Mutating a minibinder against a thioesterase domain

The target is a thioesterase domain-containing protein from Pseudomonadota.

Target sequence: MSEFMQRFADLRDRKAYAEIVDALPYVKLMGTSMAEDEQGELRFELPFLQRNVGNTTLPALHGGLIGGFMESAAMIHLMWNRESLEAPKIVDFSLDYLRPGRPQTLFAQCEITKQGKRVAHVLIEAWQDDRSKPVAVARAHFLLTN

Starting binder sequence: MEFTKEEKKEALKFYKENREKFEEFQKSYEETGKGSLKFPASVFSYYILQKLFGGFPNPEQIEELEKELKQ

Backbone model:
Amino acid sequence: MSEFMQRFADLRDRKAYAEIVDALPYVKLMGTSMAEDEQGELRFELPFLQRNVGNTTLPALHGGLIGGFMESAAMIHLMWNRESLEAPKIVDFSLDYLRPGRPQTLFAQCEITKQGKRVAHVLIEAWQDDRSKPVAVARAHFLLTN
Amino acid sequence: MEFTKEEKKEALKFYKENREKFEEFQKSYEETGKGSLKFPASVFSYYILQKLFGGFPNPEQIEELEKELKQ
């Protein structure tokens, strides 16, 4: 197990959500936060931050920001729910953008739908006010190391 | 908010490999808020491009990035 994965496992055992985010520079740059919801499932939040808005005439979340947020959520979800020697490596990522991301908090949750020895498949939903009307849905494949 | 030279090179490679797909998607997404993309790799390069340029890059911005990376 790499030093990073050893540290991640310790942070996970202590539920040190903020330190996990701080250890992942892109996640920190986006302003992502994470915590377990009322059912004990990991949930991610991306607050609306002015530094993440590029279009002043149409104040909406960038597609690249939404995608990056969902990819990072999937990677953290995998590391949260399994032991790995190294961080999972993404090898396929498909996104459907269903609704514009409004200038407000974006939430995401993940589901591991297939998990072999070397590959995992993760579904990600991202939503704002109404989870039944997601802003985006995504599917990712990761290469795993044992 | 600085990206490394290696991150910028990776983002440039991502742009070049996916340029036409992205241009079509970006147009649809800006007009309707909808669209689909599939990437054979991480989407962080898409985020990096948008952060560097404040939006989807134009050819002049890409040329300037190429010049910067070659020194």
């Amino acid at each position: 197990m790499s030093e990073f994965m050893q540290r991640f496992a310790d942070l996970r055992d202590r539920k040190a959500y903020a330190e996990i985010v701080d250890a992942l520079p892109y996640v920190k740059l986006m302003g992502t936060s994470m915590a377990e919801d009322e059912q004990g499932e990991l949930r991610f939040e991306l607050p609306f931050l002015q530094r993440n808005v590029g279009n002043t005439t149409l104040p909406a979340l960038h597609g690249g920001l939404i995608g990056g947020f969902m990819e990072s959520a999937a990677m953290i979800h995998l590391m949260w729910n399994r032991e790995s020697l190294e961080a999972p490596k993404i090898v396929d990522f498909s996104l459907d953008y269903l609704r514009p991301g409004r200038p407000q908090t974006l939430f995401a949750q993940c589901e591991i739908t297939k998990q072999g020895k070397r590959v995992a498949h993760v579904l990600i939903e991202a939503w704002q006010d109404d989870r039944s009307k997601p802003v985006a849905v995504a599917r990712a494949h990761f290469l795993l190391t044992n | 908010m600085e990206f490394t030279k290696e991150e910028k090179k990776e983002a440039l490679k991502f742009y070049k490999e996916n340029r036409e797909k992205f241009e079509e998607f970006q147009k649809s997404y800006e007009e309707t808020g909808k669209g689909s993309l599939k990437f054979p790799a991480s989407v962080f390069s898409y985020y990096i491009l948008q952060k560097l340029f404040g939006g989807f890059p134009n050819p002049e911005q890409i040329e300037e990035l190429e010049k910067e990376l070659k020194q």

The structures and binding effects described here may be plausible, but all are computed and none is measured.

Variant 1. The starting design is the first template, the design that is mutated and used for comparison. V43P replaces a binder loop valine that touches target G67, E71 and F93 and hydrogen-bonds to E71 through its backbone. The prediction is that V43P reduces binding. Proline reaches the same residues, but the hydrogen bond disappears. Proline has no backbone NH to donate, which probably explains the loss.

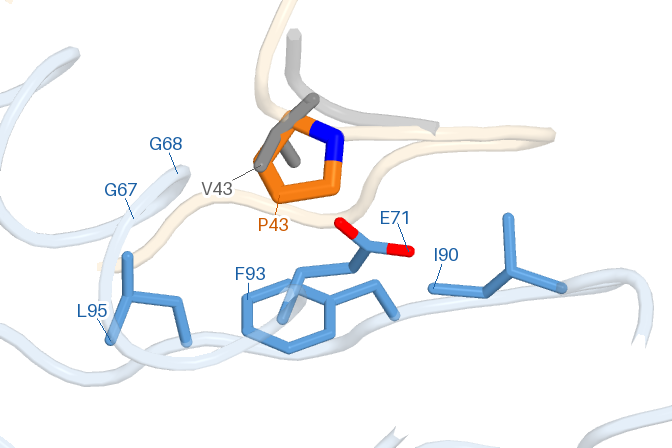
V43P near target G67, E71 and F93, with the old side chain gray, the new one orange and target residues blue. Throughout, dashed lines are the polar contacts of just the one model drawn; the text goes by what most predictions agree on, which may be fewer bonds.

Variant 2. Y47M changes a tyrosine in the binder's second helix that rests against target L29, M30, G64 and L65. Once it is made, the modelled interaction stays about as strong as the template's. Methionine trades L29 for target Y26 and keeps the rest, suggesting that a flexible hydrophobic chain can cover this patch as well as a ring. The template is unchanged.

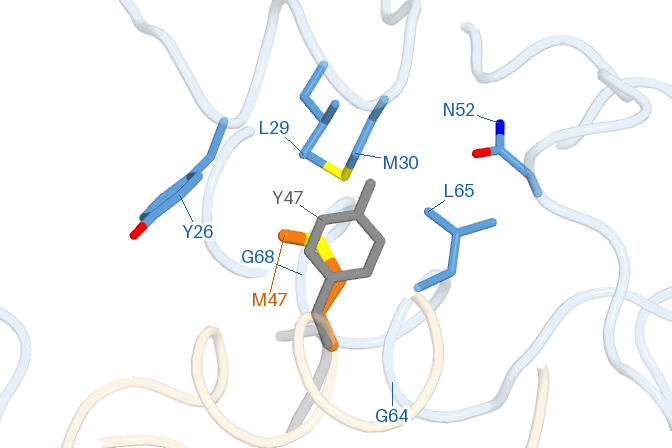
Y47M among target Y26, L29, M30, G64 and L65.

Variant 3. F25M/V43K alters both a first-helix phenylalanine lying against target Y97 and the valine beside target G67, E71 and F93. Were the binder to take on this pair, the predicted result would be a large loss of binding. The variant has no reliable placement on the target, so its contacts cannot be read. Burying a charged lysine could be costly, as could losing the aromatic ring, but the effects cannot be separated.

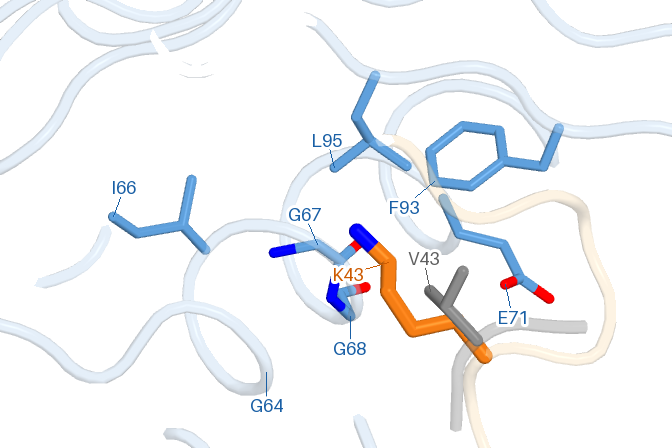
V43K near target G67, E71 and F93, with the variant laid onto the earlier design's pose.

Variant 4. E7L replaces a first-helix glutamate that both touches and hydrogen-bonds to target Y26. By prediction, it does essentially nothing to binding. Leucine keeps the contact without the bond. That bond may be worth little, or nonpolar contact may compensate for it. The template retains E7.

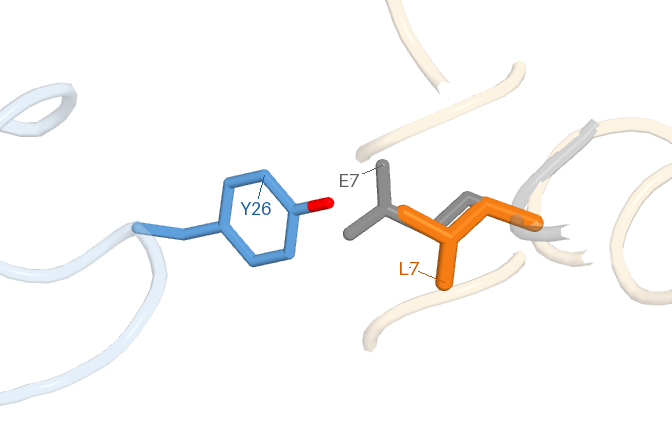
E7L beside target Y26.

Variant 5. V43I adds a carbon to the valine that meets target G67, E71 and F93. With it in place, the predicted interaction is preserved. Isoleucine keeps those contacts and the backbone bond to E71, so there seems to be room for a slightly larger branched side chain, but no reward. V43 stays.

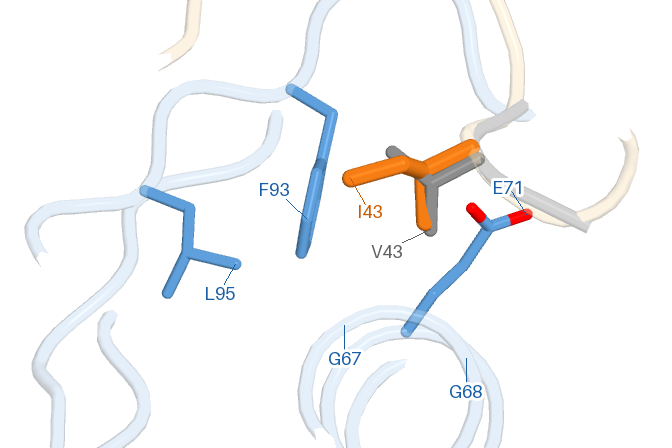
V43I against target G67, E71 and F93.

Variant 6. Y46W changes a second-helix tyrosine lying over target G63 and G64. Adopting it brings a large improvement in predicted binding. Tryptophan still covers the glycines and now reaches target Y97, while binder K51 gains contact with target L29. Glycines leave the backbone exposed to a flat ring, and the broader indole probably helps by spanning from that surface to an aromatic neighbor. This variant becomes the template.

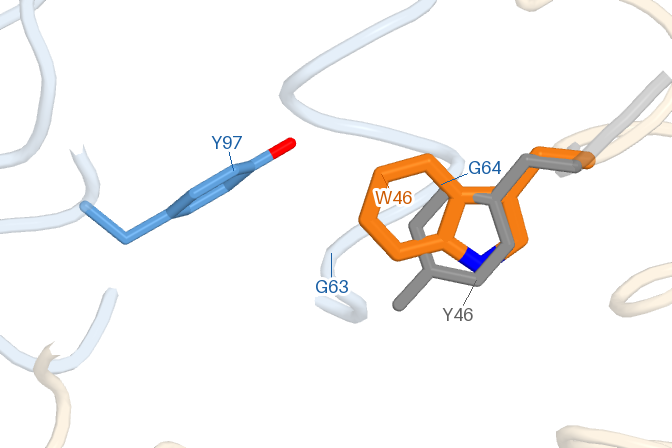
Y46W with target G63, G64 and Y97.

Variant 7. Q50D acts one helical turn along, where glutamine touches target H62 and hydrogen-bonds to the backbone of target G64. The computed verdict is that it enhances binding. Aspartate keeps the G64 bond, although in this model the H62 contact is gone, as is that between binder K51 and target L29. The contacts do not explain the gain, but a short, charged acceptor may suit a backbone NH better than flexible glutamine does. D50 joins W46 in the template.

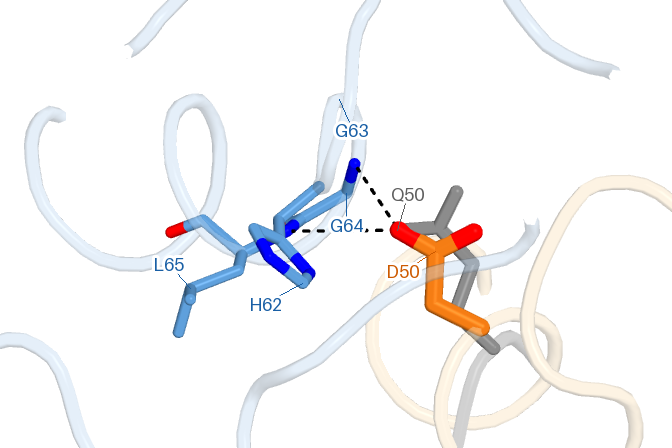
Q50D near target H62, G63, G64 and L65.

Variant 8. G54S gives a side chain to a binder loop glycine whose backbone hydrogen-bonds to that of target N55. Once it is made, the modelled interaction is undermined. The bond is lost, and serine only grazes target V53, G54, N55 and H62. Glycine can adopt backbone angles that are costly for other residues, and the loop may need them to make this bond. The template keeps its glycine.

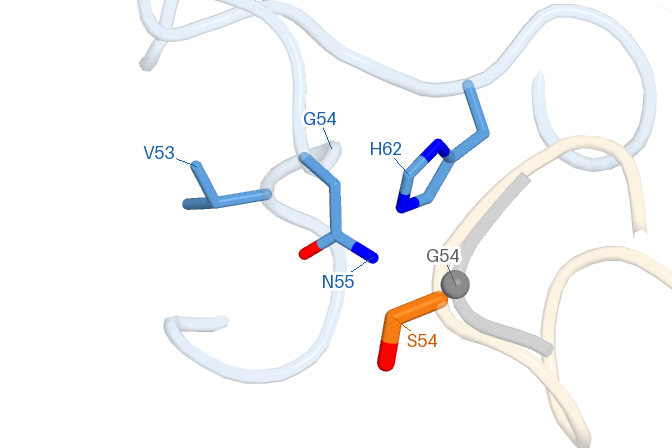
Binder G54S near target V53, G54, N55 and H62.

Variant 9. S42H replaces a small loop serine that hydrogen-bonds to target E71. Were the binder to carry it, the expected result would be a large loss of binding. Histidine bonds to E71 through its backbone instead, and a new salt bridge between binder K38 and target D92 does not rescue the variant. A compact hydroxyl probably fits beside the carboxylate in a way the bulky ring cannot. S42 is retained.

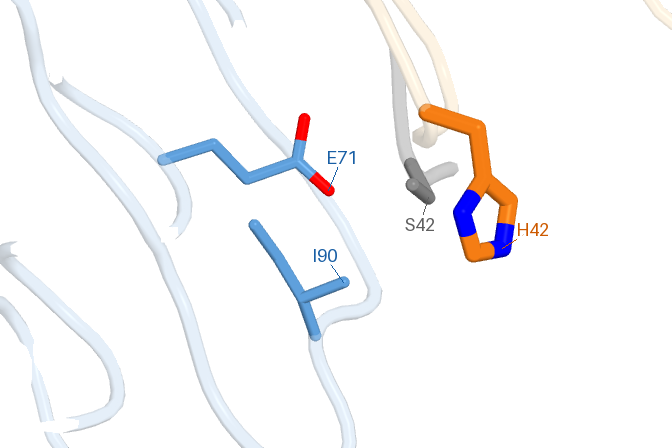
S42H beside target E71 and I90.

Variant 10. M1L changes the binder's first residue, which leans on target L29. The prediction is a sharp reduction in binding. Leucine makes no consistent contact with the target, and binder Y29 loses touch with target P100. Unbranched methionine may reach the surface more easily, though these changes hardly account for so large an effect. M1 stays.

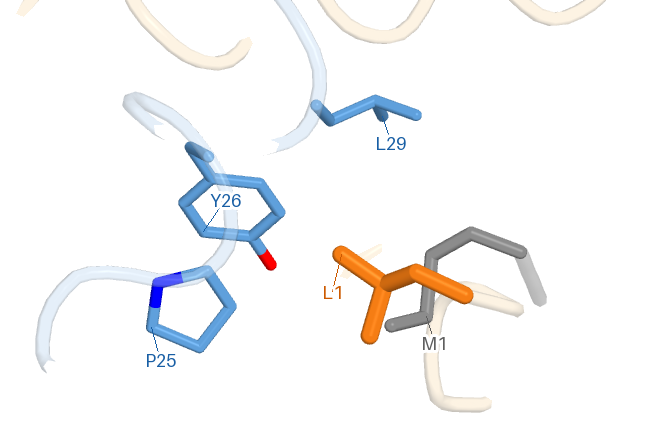
M1L near target P25, Y26 and L29, with the old binder laid onto the new pose.

Variant 11. F44I/K70N changes a second-helix phenylalanine, which in the template touches target Y26 and M30, and a third-helix lysine with no lasting target contact. Once both are made, the predicted interaction is strengthened. I44 keeps Y26 but leaves M30, binder I48 now meets Y26, and N70 stays off the interface. The smaller residue may let the helix settle against Y26, but neither mutation is tested alone, so credit belongs to the pair. Both enter the template.

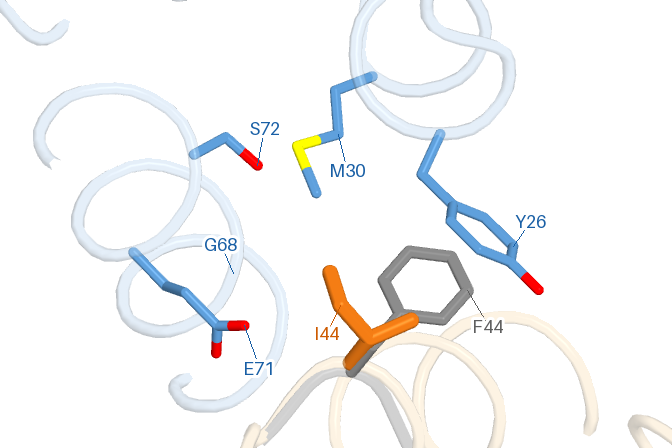
F44I near target Y26, M30, G68, E71 and S72.

Variant 12. V43P is now made in the updated template, where valine touches target G67 and F93 and its backbone bonds to target E71. The modelled result is a large loss of binding. Proline touches all of these but again cannot make the bond, and binder F39 shifts from target L95 to F93. The same bond vanishes in variant 1, which strengthens the inference that this backbone NH matters. V43 remains.

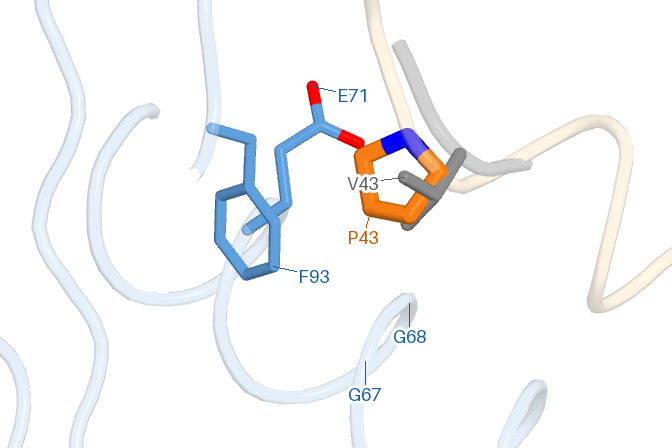
V43P in the updated template, near target G67, E71 and F93.

Variant 13. Y29L replaces a tyrosine in the binder's first helix that lies against target Y97. It is predicted to reduce binding. Leucine still touches Y97, and binder W46 gains target L95 as binder F39 loses it. The contacts give no clear cause, but a broad aromatic ring may fit against Y97 better than leucine does. The template keeps Y29.

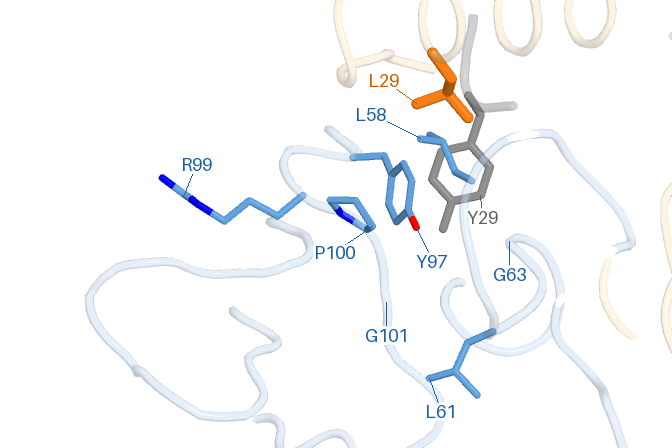
Y29L near target L61, Y97 and P100.

Variant 14. K34S shortens a binder loop lysine that touches target L98. After this mutation, the computed interaction matches the template's. Serine still meets L98, suggesting that the contact needs neither lysine's length nor its charge. The mutation is not carried forward.

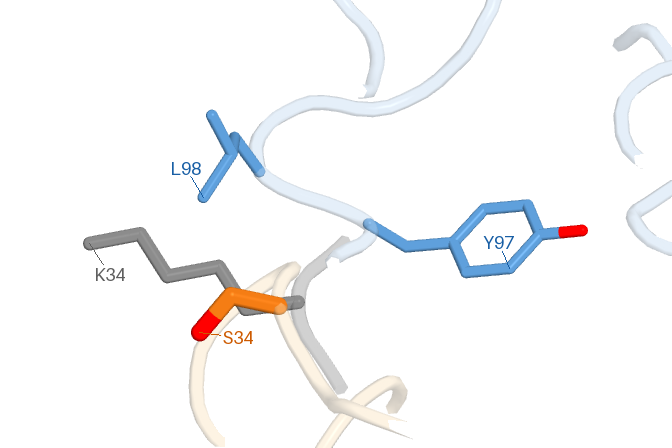
K34S beside target Y97 and L98.

Variant 15. Y47F removes the hydroxyl from the binder tyrosine covering target L29, M30, G64 and L65. Were the binder to take it on, no real change in binding would be expected. Phenylalanine gives up G64 but keeps the hydrophobic partners. Together with Y47M, this suggests that nonpolar bulk is what counts here. Y47 stays.

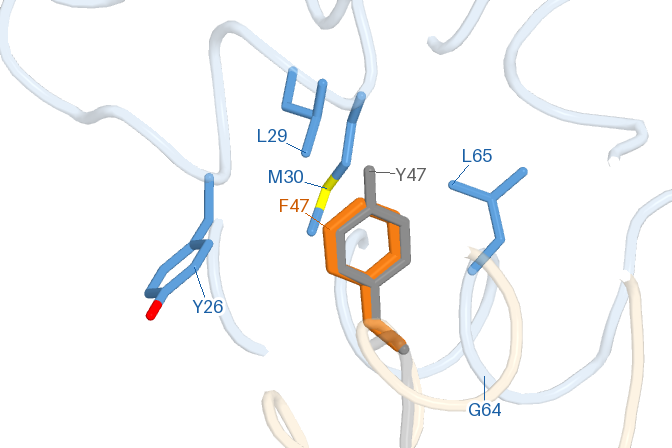
Y47F among target L29, M30, G64 and L65.

Variant 16. V43P/Y47F changes both the valine that meets target G67, F93 and E71 and the tyrosine over target L29, M30, G64 and L65. The pair is predicted to reduce binding greatly. F47 keeps the tyrosine's contacts, while P43 lacks the backbone bond to E71. On this template Y47F alone is neutral and V43P alone is very costly, so proline is the likely cause. The template stands.

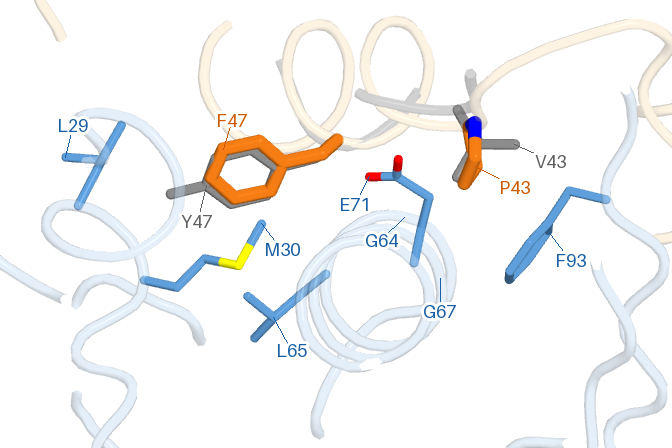
V43P/Y47F with target L29, M30, G64, L65, G67, E71 and F93.

Variant 17. L37V changes a residue in the binder's strand whose backbone hydrogen-bonds to that of target L95. Once it is made, the predicted interaction is about the same. Valine keeps the bond and adds a side-chain contact with L95, and binder K38 forms a salt bridge with target D92. Valine suits strands, and the backbone pairing probably matters more than these additions. L37 is kept.

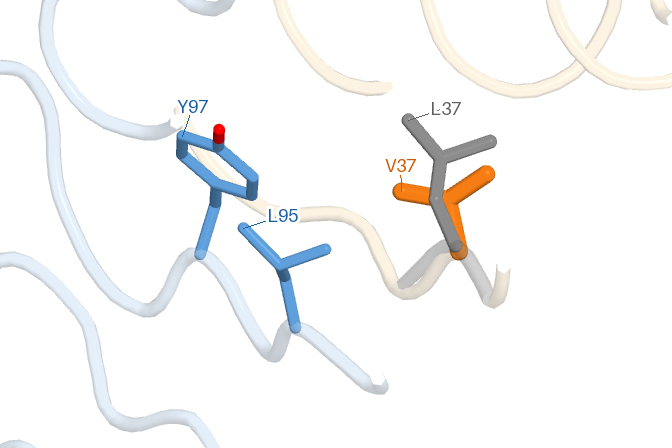
L37V near target L95 and Y97.

The best design overall is variant 11, which carries F44I/Y46W/Q50D/K70N. It is predicted to bind far better than the starting design, and its interface is modelled with confidence.

Final binder sequence: MEFTKEEKKEALKFYKENREKFEEFQKSYEETGKGSLKFPASVISWYILDKLFGGFPNPEQIEELEKELNQ

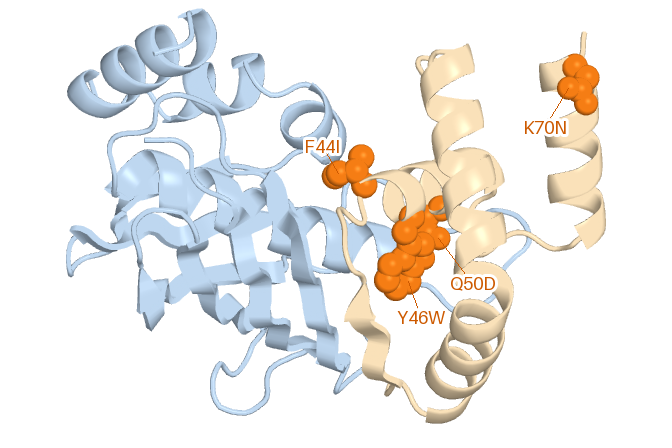
The whole final complex, with the target pale blue, the binder pale orange and side chains that differ from the start as orange spheres.

The predictions favor a binder that pairs with the target's strand and lays a helix over the glycine-rich surface beside it. Binder G35, L37 and F39 bond backbone to backbone with target Y97, L95 and F93. Binder W46 spans target G63, G64 and Y97, and this large, flat ring gives the biggest predicted gain. Nearby, the models favor aspartate at binder position 50, bonded to the target G64 backbone, and tyrosine over leucine at 29. In the final model, D50 also touches target H62.

At target E71, the predictions favor a small hydroxyl at binder position 42 and valine or isoleucine, with a free backbone NH, at 43. The patch formed by target Y26, L29, M30 and L65 suits hydrophobic side chains: tyrosine, phenylalanine or methionine at binder 47, and isoleucine at 44, though that is tested only alongside K70N. Binder positions 7, 34 and 37 tolerate the replacements tried.

The models argue against proline at 43, histidine at 42 and the F25M/V43K pair, and for keeping glycine at 54 and, for less clear reasons, methionine at 1. Above all, they favor adding well-fitted nonpolar surface while leaving the backbone hydrogen bonds intact.